Q: The target is a 4'-phosphopantetheinyl transferase superfamily protein.

Target sequence: MWLCHADESRDRLATRQACLSTDERNRLRDFVFDRDRQRHDTTRLVVRDILSNCLALPPEELRFVTAPYGRPHLVEQPPHPHGPITFNISHTIGLIAVAVRRGARIGIDVEPRDRAIDVARMSRFLSAVDLQTLAAVPPDQQRARFVDLWTLKESYVKARGLGLRLPLHRFGIDLPTPDTVTMRFDGGVDDPSPAWHLWQFHLASGHALALCTDRGPASAPALVVQEIDPLGARRGIDVTPVRQSPT

Starting minibinder sequence: DDEEDFEYNKELIEEILEEAAEEEEKSGDEEEFEEFLEAFIDFFSFFYDDDFLRWFNRILRRILRRAR

Predicted starting complex, target first:
């Protein structure tokens, strides 16, 4: 897993544009599209750098295609005993997170844990199990708990690669102990290979991050975390999950 | 059913965005609406599905037109 701290200067520019007067509709439209374009370009560069090093190939030799529901993947990879590289990406305010694994499905999601969100509106996407997990904390902690739940759910959705065709309200996240997470399905989710391992991290940056991947036959997959600074320098970091799937 | 679940999620997204836009029209609190919209886009920006992105951009353009 790679954590790349993103430049926030573009977000400040968009905020200034939103403060302009009476032609606000056009400024908001420009903000939305420009932000999406900038994130796509930045993410592409970070992903190419990471995958170039993982494969020992020049960045220009990487070949990407788009799966049926929009998930990018690499093709034309050199053969490897543990299978082809798979990857997943999440980009939010101040952070790009990239998960990479061979021969397994993987999904990653990251959000600021203190994100200003309308929990009541967003809770309409949640299952009954999720709502119980949310209600288990006091109201002043529910925003942070919602972000924890959302990132866990999204990491699974992204690992499945089905987008919104996966019914968000038909599976839920249960936190039976402070350090464990389990998924519960109500029978409306078609998952032919349901053996998953989930992690959640609360990063020093203030982000909640969730990772979902195929469970190994005997244990959780080994996790290596690297941080990439804005100058491209890399360092290994130790990150302890706040919770994960039981062994 | 994948297509039934997709339509359900799209209808819910559209309903929530329309409700938030209606509240902005009544309150005039453009900053609160922009914060909500920014968070909402981030929470659903993980999809690279072309059909979803085209639909979502149409909804956003419609909502932003009405916010005038």
């Amino acid at each position: 897993m790679w954590l790349c701290h993103a430049d926030e200067s573009r977000d400040r520019l968009a905020t200034r544009q939103a403060c302009l007067s009476t032609d606000e509709r056009n400024r908001l439209r420009d903000f939305v599209f420009d932000r999406d374009r900038q994130r796509h370009d930045t993410t592409r560069l970070v992903v190419r750098d990471i995958l170039s090093n993982c494969l020992a190939l020049p960045p220009e030799e990487l070949r990407f295609v788009t799966a049926p529901y929009g998930r990018p993947h690499l093709v034309e990879q050199p053969p490897h005993p543990h299978g082809p590289i798979t990857f997943n990406i999440s980009h939010t305010i101040g952070l790009i997170a990239v998960a990479v694994r061979r021969g397994a499905r993987i999904g990653i999601d990251v959000e600021p844990r203190d994100r200003a969100i309308d929990v009541a509106r967003m809770s309409r996407f949640l299952s009954a199990v999720d709502l119980q997990t949310l209600a288990a904390v006091p109201p002043d902690q529910q925003r942070a708990r919602f972000v924890d739940l959302w990132t866990l759910k999204e990491s699974y959705v992204k690992a499945r690669g089905l987008g919104l065709r996966l019914p968000l309200h038909r599976f839920g996240i249960d936190l039976p102990t402070p350090d464990t997470v389990t998924m519960r399905f109500d029978g409306g989710v078609d998952d032919p290979s349901p053996a998953w391992h989930l992690w959640q991290f609360h990063l020093a940056s203030g982000h909640a991050l969730a990772l979902c991947t195929d469970r190994g036959p005997a244990s959780a997959p080994a996790l290596v975390v690297q941080e990439i600074d804005p100058l491209g320098a890399r360092r290994g970091i130790d990150v302890t999950p706040v919770r994960q799937s039981p062994t | 059913d994948d297509e039934e679940d997709f339509e359900y999620n799209k209808e819910l997204i559209e309903e929530i965005l329309e409700e938030a836009a209606e509240e902005e029209e009544k309150s005039g609190d453009e900053e609160e609406f922009e914060e909500f919209l920014e968070a909402f886009i981030d929470f659903f920006s993980f999809f690279y599905d072309d059909d979803f992105l085209r639909w979502f951009n149409r909804i956003l353009r419609r909502i932003l037109r009405r916010a005038r």

A: All structures and binding changes here are computed predictions, not laboratory measurements.

Q: Would you expect Asp2Gly + Ile16Met + Glu19Arg + Asp42Ser to loosen this binder's hold on the target?

A: Yes, the predicted hold loosens. Binder Glu19 had a salt bridge with target Arg124, and binder Asp42 with target Arg35, Arg39 and Arg115. These disappear, though the new serine hydrogen-bonds to target Thr92, Glu111 and Arg115. Lost charge pairing may contribute, but no mutation is isolated. The starting design remains the parent, meaning the best design so far.

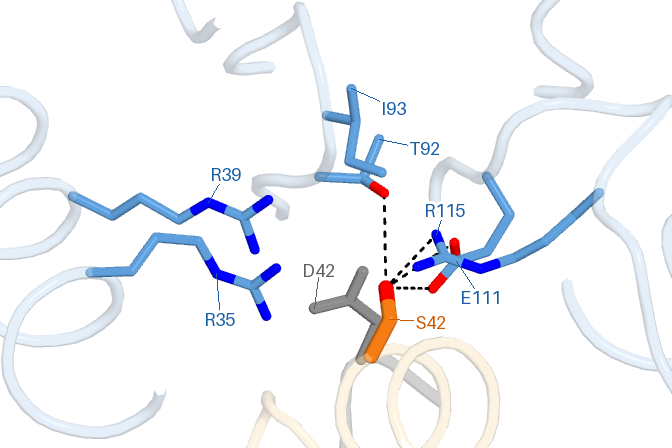
Asp42Ser near target Arg35, Arg39, Glu111 and Arg115, with the old side chain gray, the new one orange and target residues blue. Dashes in these pictures mark polar contacts in a single prediction; the text goes by what most predictions agree on, which may be fewer bonds.

Q: Is Glu38Ala something I'd regret ordering, binding-wise?

A: Not really; predicted binding is about the same. Binder Glu38, in helix 2, hydrogen-bonds through its backbone to target Arg115, which alanine only grazes. The glutamate seems dispensable, but without a gain the parent stays.

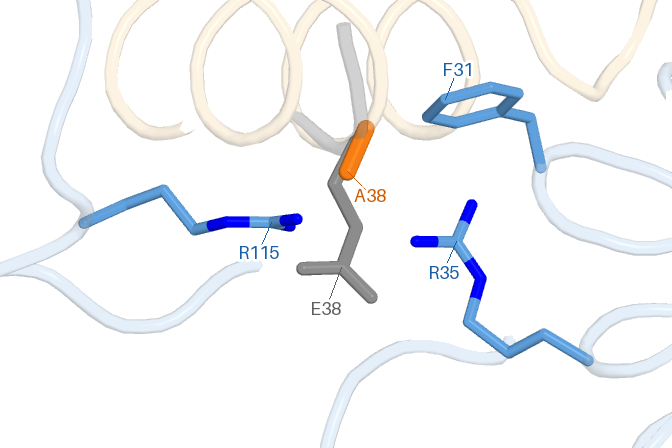
Glu38Ala beside target Phe31, Arg35 and Arg115.

Q: Is the Glu30Gln variant predicted to bind the target more strongly?

A: No, it appears comparable and isn't kept. Neither residue at this helix 2 position makes lasting contact with the target, which may be why removing the charge matters little.

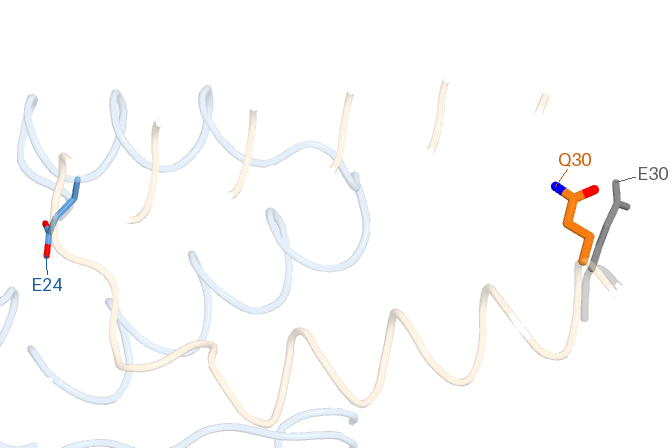
Glu30Gln with target Glu24.

Q: Would you expect Phe6Tyr + Asp42Gln + Phe46Tyr + Asn57Asp to loosen the hold?

A: No, the modelled hold is essentially unchanged, so the parent stands. The binder shifts, and its Gln42 trades arginine salt bridges for hydrogen bonds to target Glu111 and the His91 backbone. Binder Tyr6 still rests on target Leu164 and Arg165, while binder positions 46 and 57 disengage. Gains and losses may cancel.

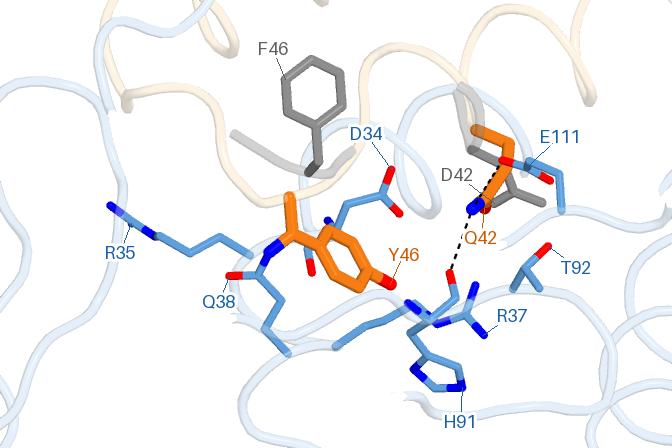
Asp42Gln + Phe46Tyr with target Arg35, His91, Thr92 and Glu111.

Q: Would I regret ordering Phe40Asp + Ile41Arg + Arg61Leu?

A: Probably; predicted binding gets worse, and the variant is dropped. Binder Phe40 lay against target Met122 and Phe125. In a shifted pose, its replacement pairs with target Arg115, and binder Arg41 with target Asp36. These salt bridges may not repay the lost hydrophobic packing.

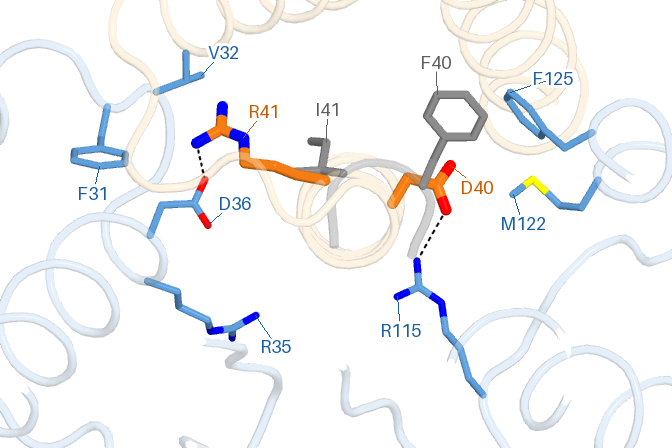
Phe40Asp + Ile41Arg with target Asp36, Arg115, Met122 and Phe125.

Q: Is Phe44Tyr predicted to bind more strongly?

A: No, it appears to bind more weakly, so phenylalanine stays. Binder Phe44, in helix 2, nestles among target Met122, Phe125, Trp150 and Leu164, and tyrosine loses the methionine contact. Its added hydroxyl probably suits this greasy site poorly, since burying a polar group without a partner costs energy.

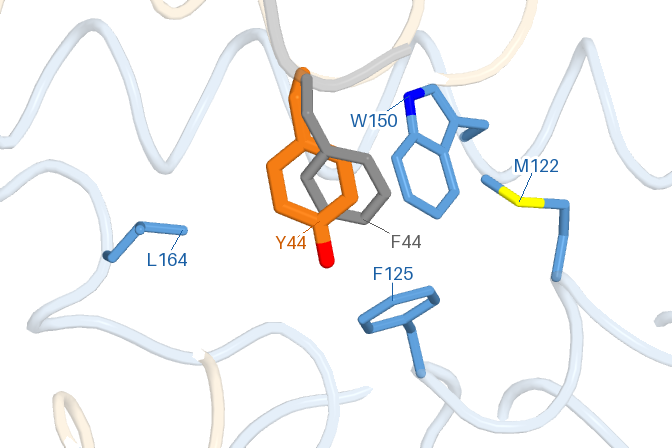
Phe44Tyr among target Met122, Phe125, Trp150 and Leu164.

Q: Would you expect Asn9Gln to loosen the hold?

A: No, it is predicted to tighten it. Binder Asn9, in helix 1, hydrogen-bonds to the backbone of target Leu164. Glutamine keeps that bond, adds the backbones of target Leu166 and Leu168, and leans on Pro167. Its extra methylene probably lets the amide reach further along this target loop. This variant becomes the parent.

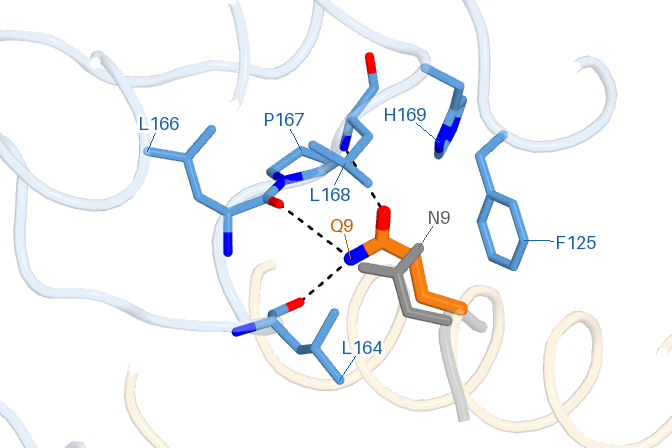
Asn9Gln beside target Leu164, Leu166, Pro167 and Leu168.

Q: Is Phe6Met something I'd regret ordering?

A: Not really; computed binding hardly moves, and the parent is retained. Methionine covers target Leu164 and Arg165 as phenylalanine did, suggesting this helix 1 position doesn't need an aromatic ring.

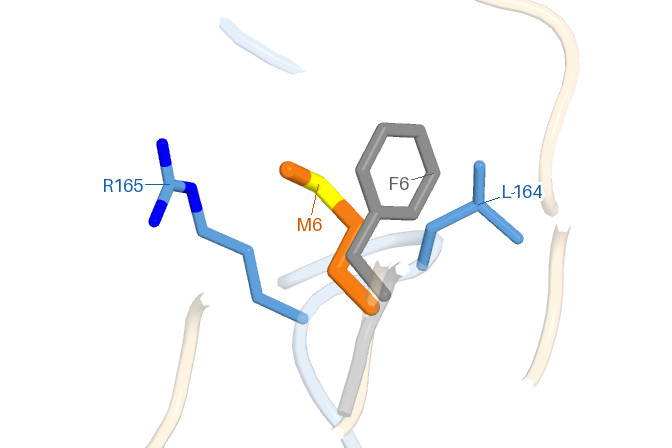
Phe6Met against target Leu164 and Arg165.

Q: Is Leu12Pro + Glu19Asp + Phe36His + Phe44Trp predicted to bind more strongly?

A: No, it appears to bind far more weakly and is discarded. Binder positions 12 and 19 both lose target Arg124, binder His36 keeps only target Ile117, and binder Trp44 exchanges target Met122 for Leu168. Proline, lacking a backbone NH, may also disrupt helix 1, though the blame can't be apportioned.

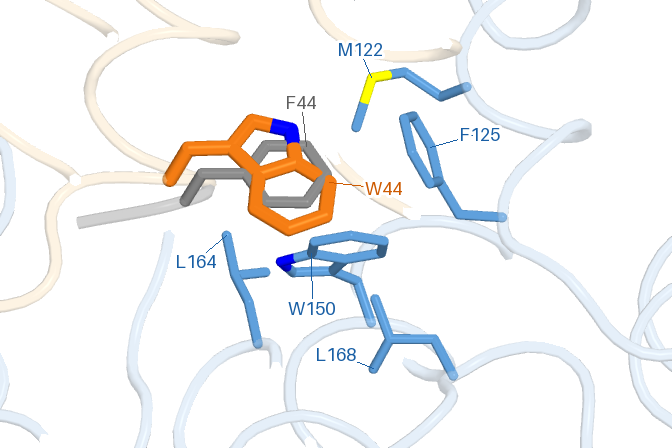
Phe44Trp among target Met122, Phe125, Trp150, Leu164 and Leu168.

Q: Would Leu12Val + Ile16Met + Ile41Leu loosen the hold?

A: Yes, it loosens in the prediction, so none is kept. Binder Val12 retains leucine's partners, but Met16 swaps target Arg124 for Met122, while the binder's unchanged Phe40 loses target Met122 and Phe125. Even conservative mutations may disturb a neighbor's packing.

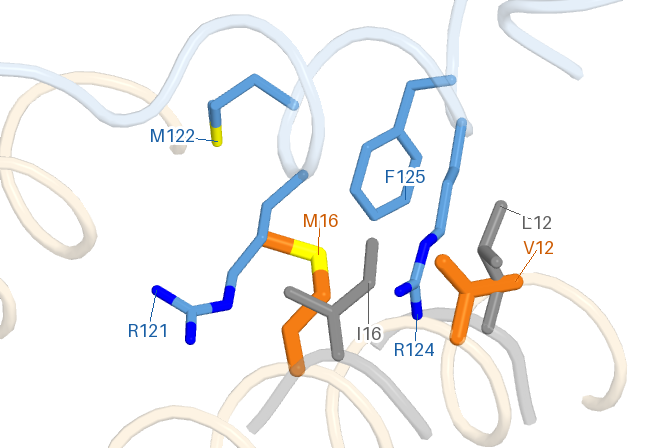
Leu12Val + Ile16Met beside target Arg121, Met122, Arg124 and Phe125.

Q: Would I regret Phe43Ile, binding-wise?

A: Not really; expected binding is similar, and the parent stays. Isoleucine at this helix 2 position gives up target Glu111 and Phe146 but preserves contact with Met122 and Trp150. That smaller hydrophobic footprint seems sufficient.

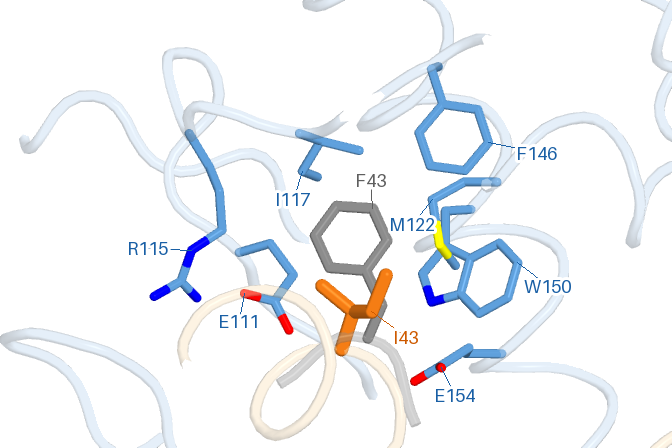
Phe43Ile among target Glu111, Met122, Phe146 and Trp150.

Q: Is Asp5Asn + Ile41Asp + Phe43Tyr + Phe46Ser predicted to bind more strongly?

A: No, it appears comparable and isn't adopted. The binder repositions, with its Asn5 lacking the salt bridge to target Arg170 and its Asp41 near the like-charged target Asp36. Perhaps in compensation, binder Tyr43 adds packing against target Ile117, and binder Ser46 hydrogen-bonds to target Glu154.

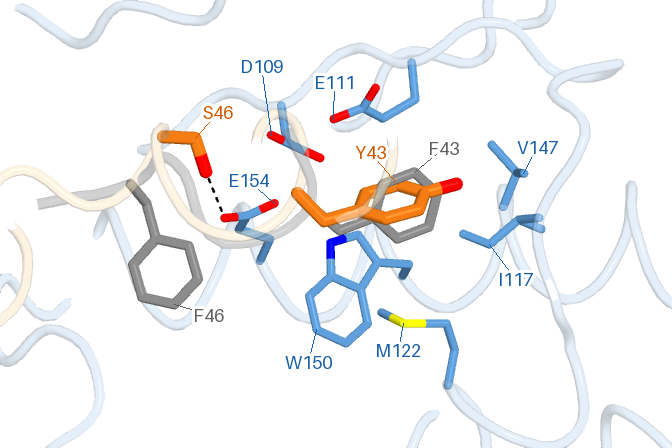
Phe43Tyr + Phe46Ser with target Ile117, Met122, Trp150 and Glu154.

Q: Would you expect Asp5Phe + Phe46Ser + Phe47Ala to loosen the hold?

A: No, the predicted hold is much the same, leaving the parent in place. Binder Phe5 meets target Pro167 and Gly188, while binder loop positions 46 and 47 largely let go of the target. Either those loop rings contribute little, or gains elsewhere offset their removal.

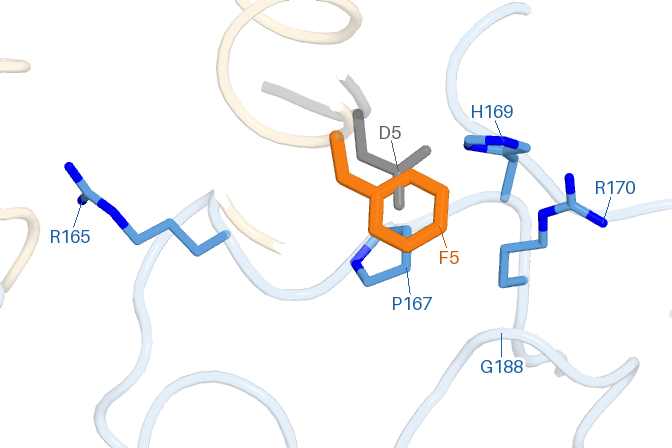
Asp5Phe near target Pro167, Arg170 and Gly188.

Q: Is Asp2Gln + Asp5His + Phe46Glu an order I'd regret?

A: No, it improves predicted binding and becomes the parent. Binder Phe46 lay against target Glu154, Val157, Lys158 and Gly163. Glutamate instead forms a salt bridge with target Lys158 and hydrogen-bonds to Ser90 and the His91 backbone, which may outweigh repulsion from target Asp109. Binder Gln2 settles against target Arg165, and binder His5 keeps target Pro167 but loses Arg170. The credit belongs to the set.

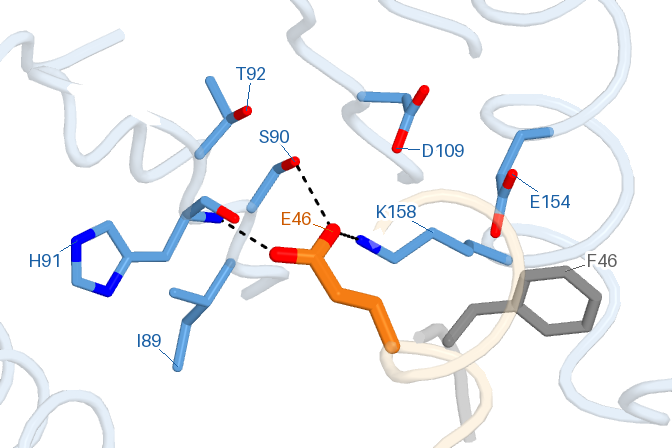
Phe46Glu near target Ser90, His91, Asp109 and Lys158.

Q: Is Ile41Asn + Phe43Trp + Phe47Ser predicted to bind more strongly?

A: No, it appears weaker and is set aside. Binder Asn41 and Trp43 gain hydrogen bonds to target Asp36 and Glu111, respectively. However, binder Ser47 loses the ring's packing against target Glu154, Val157, Gly163 and Leu164, and binder Phe44 loses target Met122. An earlier variant tolerated alanine at 47, so that ring's loss may not be the explanation.

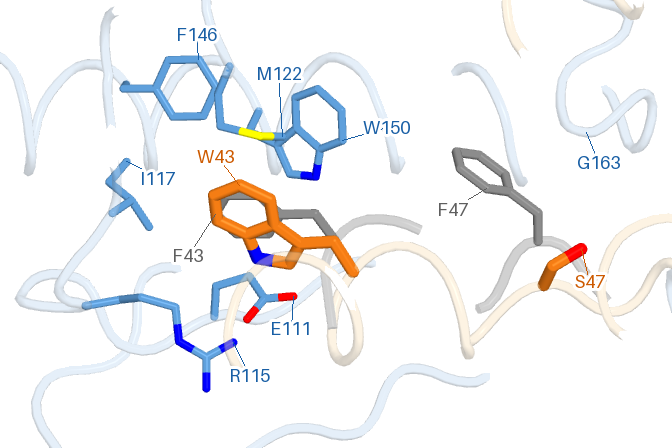
Phe43Trp + Phe47Ser with target Glu111, Met122, Trp150 and Gly163.

Q: Would you expect Gln9Tyr + Ile41Leu + Arg61His to loosen the hold?

A: Yes, the computed hold loosens, so the parent remains. Binder Tyr9 gains hydrogen bonding to target His169 but forfeits the bonds to the Leu164 and Leu166 backbones. Binder position 41 leaves target Phe31, and binder position 61 loses target Phe33 and a salt bridge with Asp30. Any of these losses could matter.

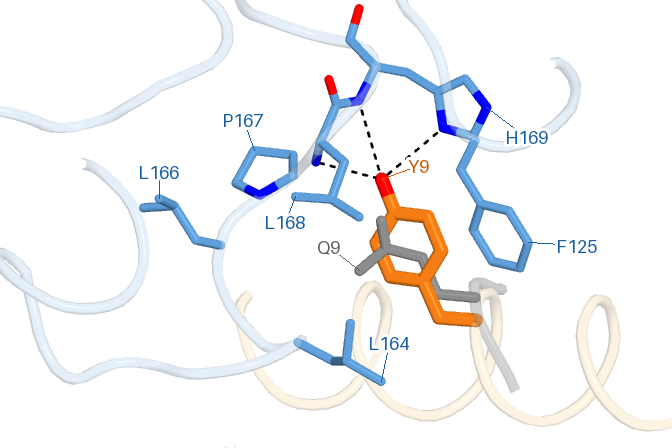
Gln9Tyr beside target Leu164, Leu166, Leu168 and His169.

Q: Would I regret ordering Ala20Leu + Glu23Asp + Glu32Val + Asp42Lys?

A: No, predicted binding improves, making this the parent. Binder Asp42 paired with target arginines but sat close to the acidic Glu111. Lysine forms salt bridges with target Asp109 and Glu111 and hydrogen-bonds to Ser90 and the Val110 backbone. Binder Leu20 and Asp23 maintain contact with target Arg121, while binder Val32 has no stable partner. Matching the acidic patch plausibly helps, though the lysine isn't tested alone.

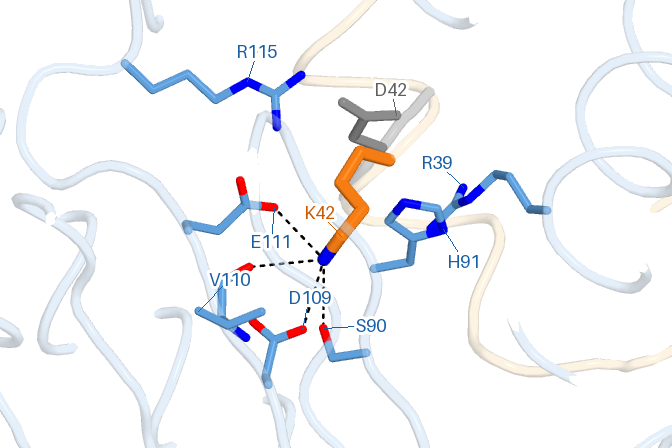
Asp42Lys near target Ser90, Asp109, Val110 and Glu111.

Q: Is Gln9Arg + Leu12Phe + Arg61Phe predicted to bind more strongly?

A: No, it appears to bind much more weakly and isn't kept. Binder Arg9 still bonds to the backbones of target Leu164 and Leu166, but loses the Leu168 bond and Pro167 contact. Binder Phe12 keeps leucine's partners, and binder Phe61 meets target Arg29. Larger side chains may crowd helix 1, but the contacts don't explain so large a drop.

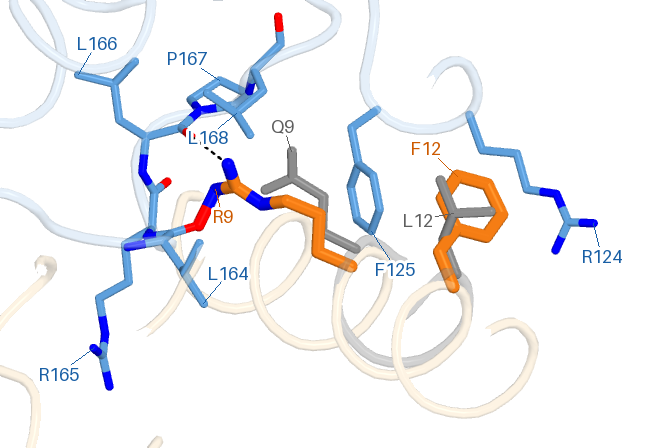
Gln9Arg + Leu12Phe with target Arg124, Phe125, Leu164, Leu166 and Leu168.

Q: Which design comes out best overall?

A: The one carrying Asp2Gln + Asp5His + Asn9Gln + Ala20Leu + Glu23Asp + Glu32Val + Asp42Lys + Phe46Glu. It is predicted to bind far better than the start, with a confidently modelled interface.

Its sequence: DQEEHFEYQKELIEEILEELAEDEEKSGDEEVFEEFLEAFIKFFSEFYDDDFLRWFNRILRRILRRAR

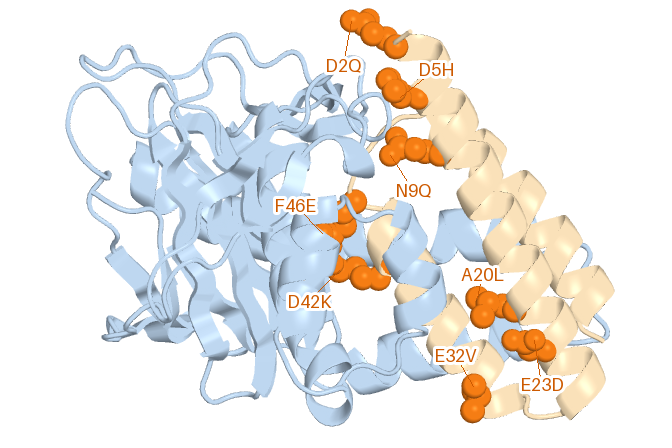
The final complex, with the target pale blue, the binder pale orange and side chains that differ from the start as orange spheres.

Q: What does this target want from a binder?

A: The predictions favor a hydrophobic center with well-matched polar groups around it. Binder Leu12, Ile13, Ile16, Phe40, Phe43 and Phe44 together cover target Met122, Phe125, Trp150 and Leu164. Binder position 44 prefers phenylalanine to tyrosine, whereas 43 accepts isoleucine and 6 accepts methionine.

Glutamine at binder position 9, bonding to the target's loop backbone, is the only gain traced to a single mutation. With less certainty, the predictions favor binder Lys42 facing target Asp109 and Glu111, and binder Glu46 facing target Lys158 and Arg39. Acidic residues at binder positions 19 and 23 complement the target's Arg121 and Arg124 patch.

They argue against a hydroxyl on the binder's Phe44 ring. Judging only from combined mutations, they also discourage tyrosine or arginine at binder position 9, proline at 12, methionine at 16, arginine at 19, aspartate at 40 and tryptophan at 43 or 44.